Q: What is the target?

A: Holo-[acyl-carrier-protein] synthase from the TACK group of archaea.

Q: Here is its sequence: MPLRIGVDVLSIERIRMATERRGERFLQRAFTVNEVRECLSSSNPYPCLAGKFAAKEAVYKALQRAPVSGLRWREIEILTEEERPNVKLNGKMAEDSFKKGIGEICVSITHDMRSGTAIAVALAEHPEDRNLGLSIGKRGGVY

And here is the starting minibinder, 67 residues long: LRATAQVARDGDVLDVKVVVQADPDAPPRAFYFRINLDARTIEEVERDADGEMTPDPDIPVNNWSDR

Co-folded model of the target and the binder:
């Protein structure tokens, strides 16, 4: 069972600056309403937002997809369930992942407030390549 | 901001070490995660006491600096 790991580290201050400079447009493009609502439940939402964004990037890397301009980060939704981050794929991201046979996806998030960083580690379960000549033309375990 | 990661495998467990350096003059800081492959879980853990981690080249770890 091929497993892929994505890791991302992100500056909390960069998220704060993006939010303050671009306002609601940034939040609406990067996060779902539920994600924003969860983070706004605390007096300083930026560690939460940075953690979720780092998690989205870690998940994207674990999915072995090439970086693309215009990626819809909202389609990788990170919400807390039972005191743990949970990953839900939506929209085109979900359709493409299902067609590729992507299995379970999980993530863990931590923060280092001394350095002002969010750290995320994600795991994605990929389909096994078969020895039927189908794996020769593809790299990265996706497609 | 720079980060690197190392992964070591022991059966159904993966230990992940992420080293973060916020700026060139700061000491690096390490964060440890344990993945249970059977349970499909990732948990942050305190330091792994099993010694030095050996990278597994078949598990890609992304330390891209395009952030």
């Amino acid at each position: 069972m091929p497993l892929r790991i994505g890791v991302d580290v992100l500056s909390i201050e960069r998220i704060r600056m993006a939010t303050e400079r671009r306002g609601e447009r940034f939040l609406q493009r990067a996060f779902t309403v539920n994600e924003v609502r969860e983070c706004l439940s605390s007096s300083n939402p930026y560690p939460c937002l940075a953690g979720k964004f780092a998690a989205k990037e870690a998940v994207y890397k674990a999915l072995q997809r090439a970086p693309v301009s215009g990626l819809r980060w909202r389609e990788i939704e990170i919400l807390t369930e039972e005191e743990r981050p949970n990953v839900k794929l939506n929209g085109k991201m979900a359709e493409d992942s299902f067609k590729k046979g992507i299995g379970e996806i999980c993530v863990s998030i931590t923060h280092d407030m001394r350095s002002g960083t969010a750290i995320a580690v994600a795991l994605a379960e990929h389909p096994e390549d078969r020895n039927l000549g189908l794996s020769i033309g593809k790299r990265g375990g996706v497609y | 901001l720079r980060a690197t990661a190392q992964v070591a495998r022991d059966g159904d467990v993966l230990d992940v070490k992420v080293v973060v350096q916020a700026d060139p003059d700061a000491p690096p800081r390490a964060f440890y995660f344990r993945i249970n492959l059977d349970a499909r879980t990732i948990e942050e853990v305190e330091r792994d006491a099993d010694g030095e981690m050996t990278p597994d080249p078949d598990i890609p770890v992304n330390n891209w600096s395009d952030r």

Where is the site?

A: Mainly on the target's strands, around Leu3 to Ser11 and Glu104 to Leu123. All structures and binding changes here are computed from predicted interfaces rather than measured.

Q: The first round is F31H. Binder Phe31 rests against target Asp112 and Ile119. What is the call: keep, cut or indifferent?

A: Indifferent; predicted binding is about flat. His31 retains both contacts and hydrogen-bonds to Asp112, perhaps offsetting the cost of burying a more polar ring. The starting design remains the parent, the best so far.

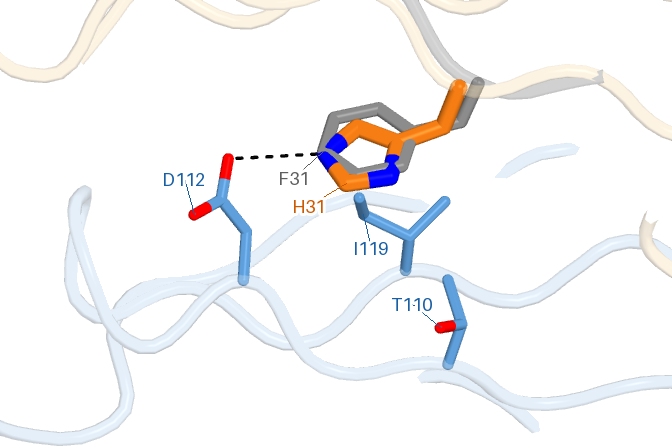
F31H beside target Thr110, Asp112 and Ile119, with the old side chain gray, the new one orange and target residues blue. Dashes in these pictures mark polar contacts in a single prediction; the text counts only contacts that most of the models share.

Q: Next come L1S, V7Y, F31Q and E43L. Binder Leu1 touches target Val9, Leu10 and Thr117, binder Val7 meets Ile5, Phe31 meets Asp112 and Ile119, and Glu43 grazes Ser108. What is the impact?

A: Predicted binding strength falls sharply, and no reliable pose emerges. Making several hydrophobic contacts more polar may be responsible.

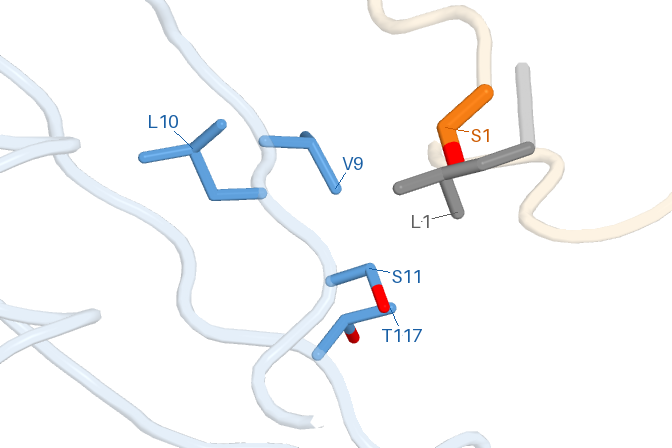
L1S beside target Val9, Leu10, Ser11 and Thr117.

Q: Binder Arg40 touches target Glu104 and forms a salt bridge with Glu125. Is R40N an upgrade or a downgrade?

A: A predicted upgrade, and the new parent. Asn40 stays against Glu104 without the salt bridge. A neutral polar group may suit this spot better than a long, flexible, charged one.

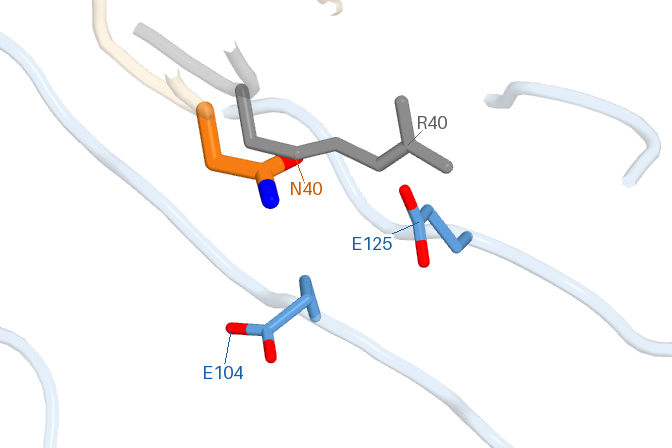
R40N beside target Glu104 and Glu125.

Q: Is binding gained or reduced with L1M, D10N, N62E and W64G? Leu1 touches target Val9, Leu10 and Thr117, while Asp10 has no steady partner. Asn62 and Trp64 meet target Lys61, and Asn62 pairs its backbone with target Ile5 and Val7.

A: Gained, in the prediction, so all four carry forward. Met1 adds target Ser11, Asn10 stays uninvolved, Glu62 preserves the earlier contacts, and Gly64 makes a backbone hydrogen bond with target Val7. Longer strand pairing may help, though no mutation can be credited alone.

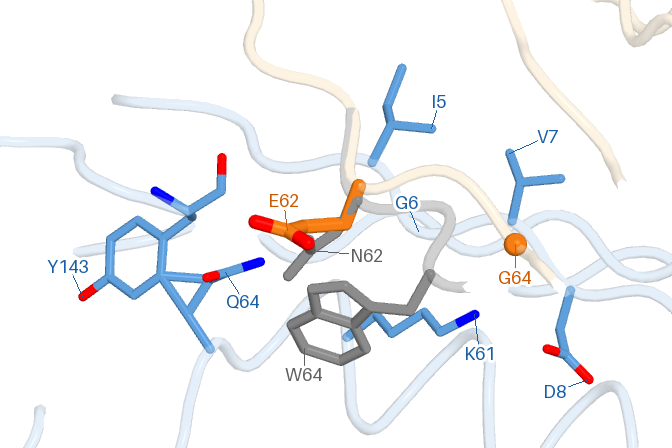
N62E and W64G near target Ile5, Val7, Asp8 and Lys61.

Q: Do A5K, A22D, L37F and E43D disrupt association? Leu37 lies against target Leu3. Ala5 only brushes target Val7, as Ala22 does Ser115 and Thr117, and Glu43 does Ser108.

A: Yes, predicted association is severely disrupted. There is no dependable pose, but a charged lysine beside the target's hydrophobic strand is one suspect.

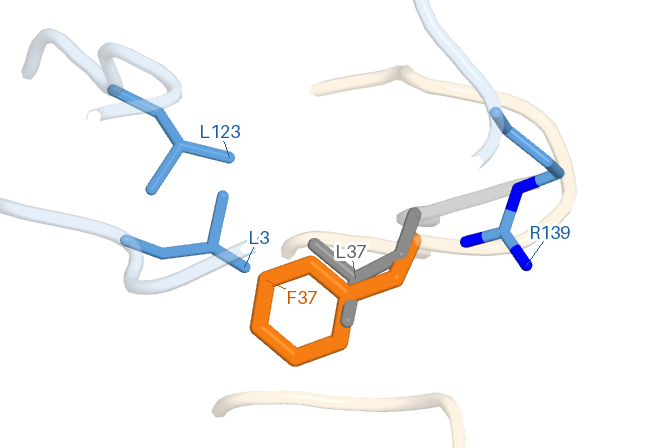
L37F near target Leu3, Leu123 and Arg139.

Q: Keep, cut or indifferent for I59V, E62L and R67Q? Ile59 touches target Ile5, Glu62 pairs with the target strand and meets Lys61, and Arg67 forms a salt bridge with target Glu57.

A: Cut; modelled binding worsens greatly. The pose shifts, Val59 loses steady contact, and Gln67 merely grazes target Arg14. Leu62 touches target Val7, but backbone pairing disappears at binder positions 60 and 62, which probably contributes.

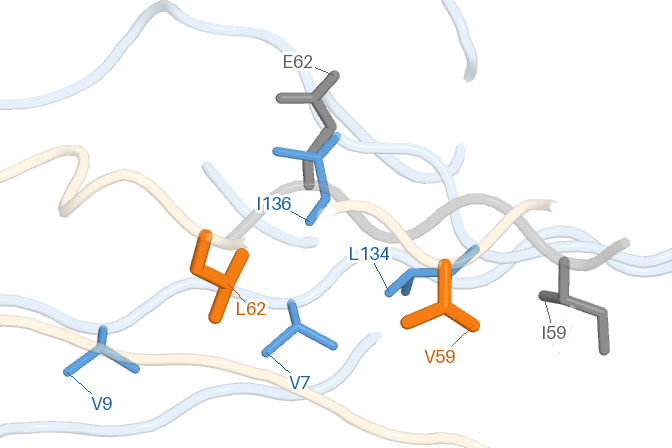
E62L and I59V near target Val7, Val9, Leu134 and Ile136, with the old binder laid onto the new pose.

Q: What is the impact of M1L, V13I and N40R? Met1 covers target Val9 to Ser11 and Thr117, and Val13 has no steady partner. In this parent, Asn40 hydrogen-bonds to target Glu104 and touches Cys106.

A: Computed binding strength drops steeply. Leu1 loses Ser11, Ile13 stays uninvolved, and Arg40 forms salt bridges with target Glu104 and Glu125. Binder Pro60 and Val61 lose interactions with target Ile5, suggesting a loosened strand.

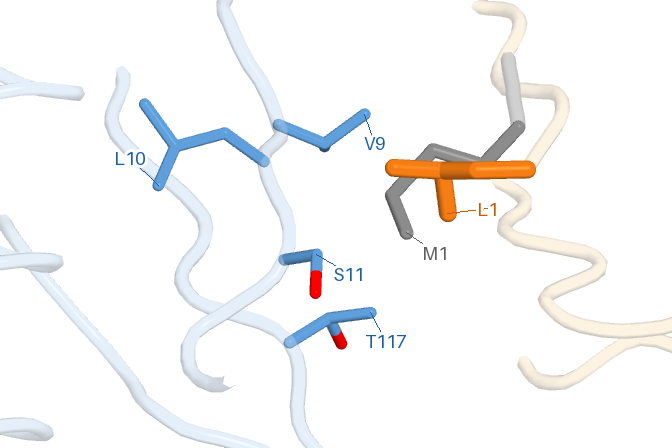
M1L beside target Val9, Leu10, Ser11 and Thr117.

Q: And N40R alone, replacing the asparagine against target Glu104 and Cys106: upgrade or downgrade?

A: A predicted downgrade. Arg40 bridges to target Glu104 and Glu125 but leaves Cys106. Those salt bridges may not repay the cost of immobilizing arginine and stripping away its water.

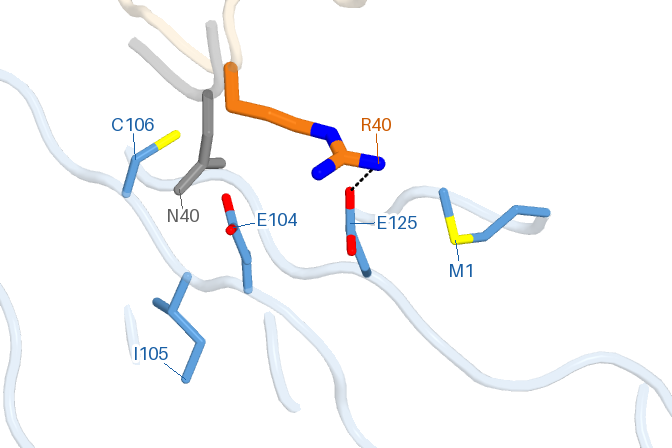
N40R near target Glu104, Ile105, Cys106 and Glu125.

Q: Is binding gained or reduced with N40R, E44G, E62Y and G64W? Asn40 hydrogen-bonds to target Glu104, and Glu44 to Thr110, while Glu62 and Gly64 pair with the target's backbone.

A: Greatly reduced, the model predicts. Arg40 makes its salt bridges, and Gly44 only skims target Ser108. Tyr62 hydrogen-bonds to target Gln64, and Trp64 lies over target Val7 to Val9. These side-chain contacts seem a poor exchange for the lost backbone pairing.

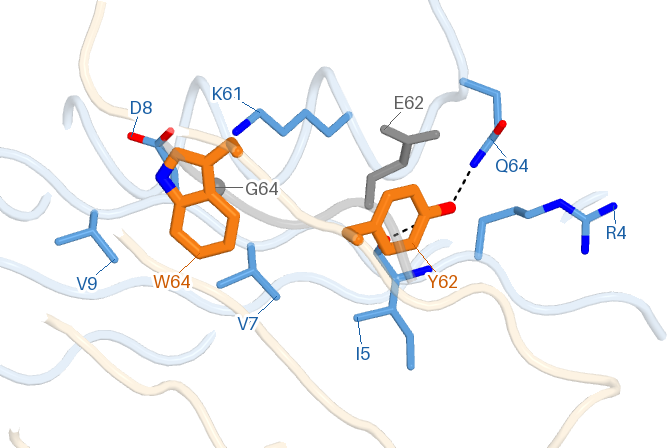
E62Y and G64W near target Ile5, Val7, Asp8, Val9, Lys61 and Gln64.

Q: Do A5E, E62Y and R67Y disrupt association? Ala5 brushes target Val7, Glu62 pairs with target Ile5 and Val7, and Arg67 bridges to Glu57.

A: Yes, predicted association suffers badly, with no trustworthy pose. Charge at binder position 5 is again a suspect, but it is not isolated.

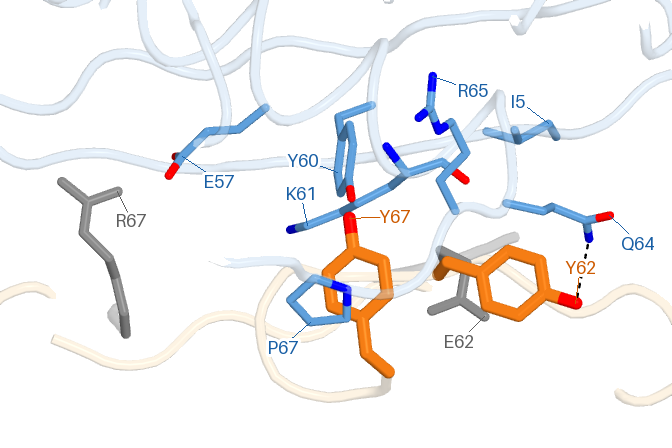
E62Y and R67Y near target Ile5, Glu57, Lys61 and Gln64.

Q: What is the call on V18A, N40Q and I42K? Val18 touches target Val7, and Asn40 meets Glu104 and Cys106. Ile42 nestles among target Cys106, Val107, Ser108, Val121 and Ala122.

A: Cut; expected binding is far worse, and the binder cannot be placed with confidence. Lysine probably fits that largely nonpolar patch poorly, and alanine may leave a gap.

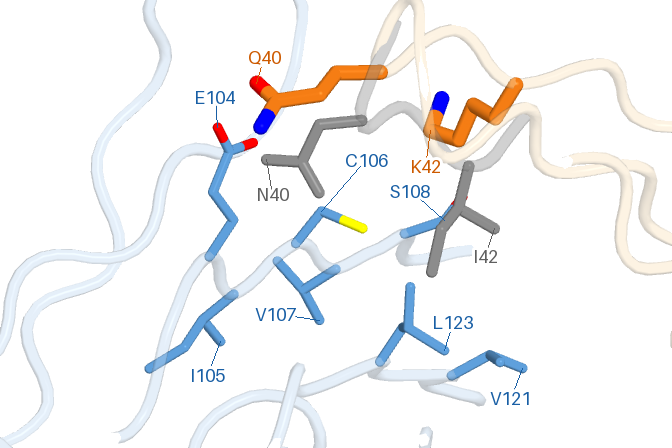
I42K and N40Q near target Glu104, Cys106, Val107 and Val121, with the variant laid onto the parent's pose.

Q: How do N40Y, E62R and R67N affect binding? Asn40 meets target Glu104 and Cys106, Glu62 the paired strand and Lys61, and Arg67 meets Glu57.

A: Predicted strength is essentially unaffected, so the parent stays. Tyr40 touches target Glu104 and Leu123 and hydrogen-bonds to Glu125. Arg62 preserves the backbone pairing, and Asn67 grazes target Arg14. New contacts from binder Asp66 to target Leu10 and Ser11 may help offset the lost salt bridge.

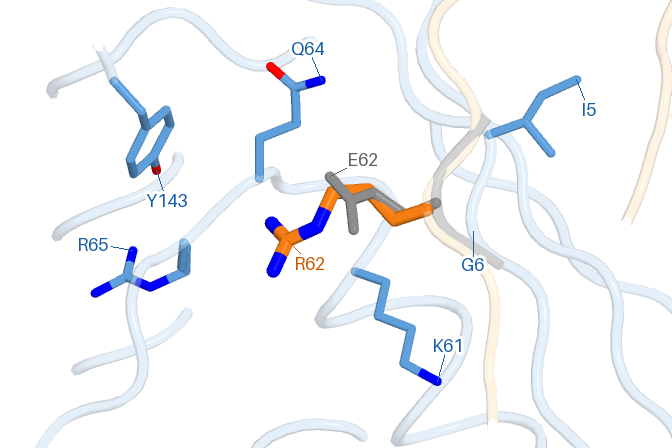
E62R near target Ile5, Lys61, Gln64 and Arg65.

Q: Are M1L, N40R and E62V together an upgrade or a downgrade? Met1 covers target Val9 to Ser11 and Thr117, Asn40 meets Glu104 and Cys106, and Glu62 pairs with the target strand.

A: A predicted downgrade. Leu1 loses Thr117, Arg40 bridges to target Glu125, and Val62 has no lasting contact. Arginine is already unfavorable alone, and the lost pairing may also matter.

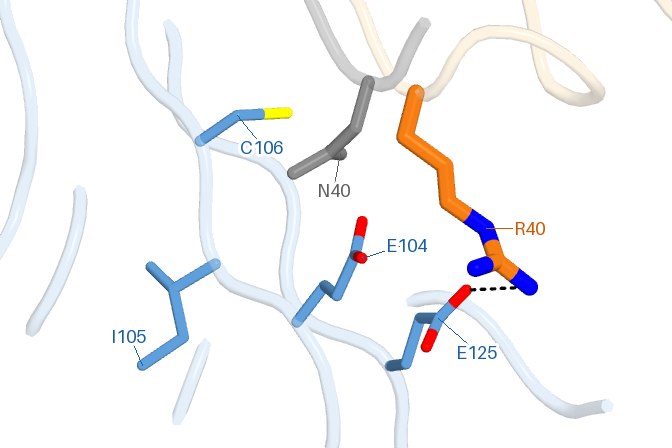
N40R beside target Glu104, Ile105, Cys106 and Glu125.

Q: Is binding gained or reduced with A3L, V7F and D66A? Ala3 touches target Val9, binder Val7 touches Ile5, and Asp66 forms a salt bridge with target Arg14.

A: Heavily reduced in the prediction, which yields no convincing pose. The larger side chains may crowd the target strand, and alanine cannot form the salt bridge.

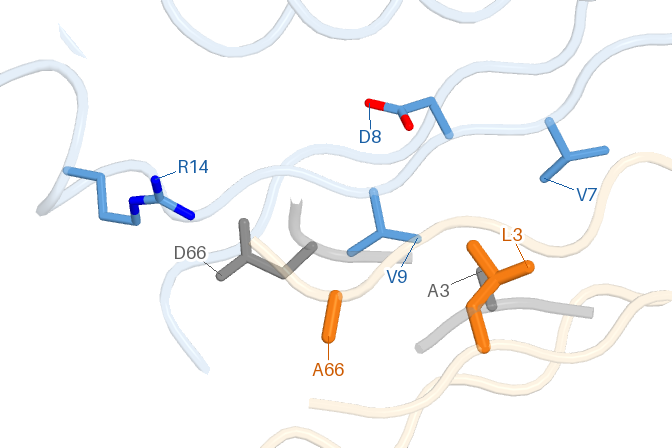
A3L and D66A near target Val7, Asp8, Val9 and Arg14.

Q: Do R29L, I35E, L37I and N40W disrupt association? Arg29 bridges to target Asp112, Ile35 touches Leu123, Leu37 touches Leu3, and Asn40 meets Glu104 and Cys106.

A: Yes, modelled association is far weaker, and the pose is uncertain. Removing a salt bridge and putting a charge against leucine are both plausible causes.

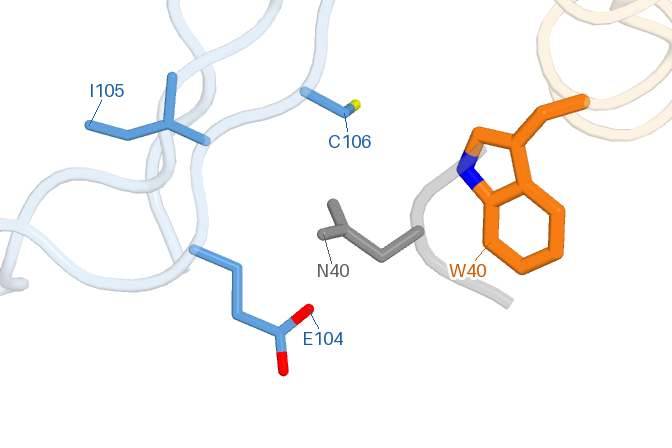
N40W near target Glu104, Ile105 and Cys106, with the variant laid onto the parent's pose.

Q: Keep, cut or indifferent for E46D, V61I and N63V? Glu46 has no steady partner, Val61 touches target Ile5, and Asn63 has a backbone hydrogen bond to target Lys61.

A: Keep; predicted binding improves, making this the parent. Ile61 spans target Ile5 and Val7, Val63 also meets that valine, and Asp46 stays uninvolved. Binder Glu62 gains a salt bridge with target Arg65. Fuller hydrophobic cover of the strand is a likely reason, though the credit belongs to the set.

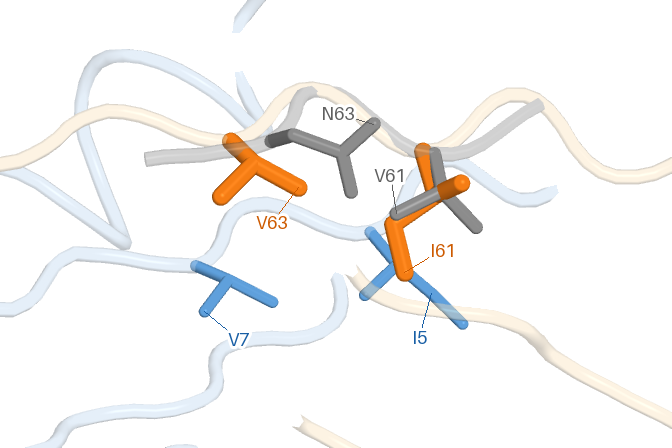
V61I and N63V beside target Ile5 and Val7.

Q: What is the impact of Q6T, N40R and S65R? Gln6 has no steady partner, Asn40 meets target Glu104 and Cys106, and Ser65 skims target Asp8 and Val9.

A: Computed binding strength decreases. Thr6 and Arg65 add no contacts, while Arg40 bridges to target Glu104 and Glu125. Arg40 probably contributes to the drop, as may the loss of binder Glu62's salt bridge to target Arg65.

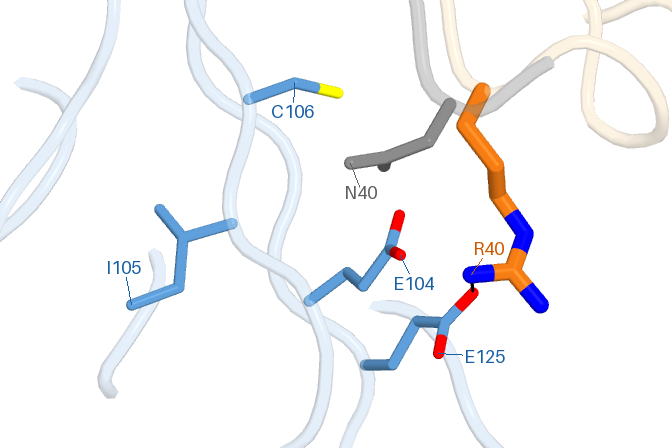
N40R beside target Glu104, Ile105, Cys106 and Glu125.

Q: Which design is best overall?

A: The one carrying L1M, D10N, R40N, E46D, V61I, N62E, N63V and W64G. It is predicted to bind far better than the start, with a confidently modelled interface: MRATAQVARNGDVLDVKVVVQADPDAPPRAFYFRINLDANTIEEVDRDADGEMTPDPDIPIEVGSDR

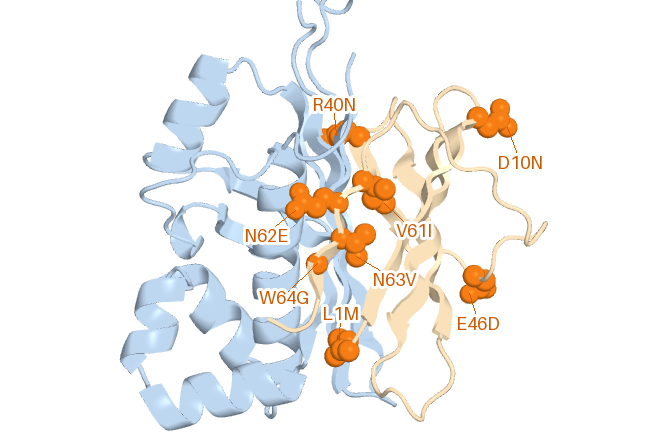
The final complex, with the target pale blue, the binder pale orange and side chains that differ from the start as orange spheres.

Q: What does this target want from a binder?

A: The predictions favor backbone pairing from binder positions 60, 62, 64 and 66 to target Ile5, Val7 and Val9. Position 62 keeps that pairing as asparagine, glutamate or arginine, and the best design has glycine at 64. Nonpolar binder side chains cover the same strand: Met1, Ala3, Val7, Val18, Val20, Ile35, Leu37, Ile59, Ile61 and Val63. Binder Phe33 and Ile42 cover the neighboring strands, with phenylalanine or histidine at 31.

Around this core, the predictions favor neutral Asn40 against target Glu104. The best design also retains binder Glu44's hydrogen bond to Thr110 and salt bridges from binder Arg29, Glu62, Asp66 and Arg67 to target Asp112, Arg65, Arg14 and Glu57, respectively.

The clearest thing to avoid is arginine at 40, despite its salt bridges. Less certainly, because the mutations come in groups, the predictions disfavor charge at binder positions 5, 35 and 42, bulk at 3 and 7, and changes that undo the strand pairing.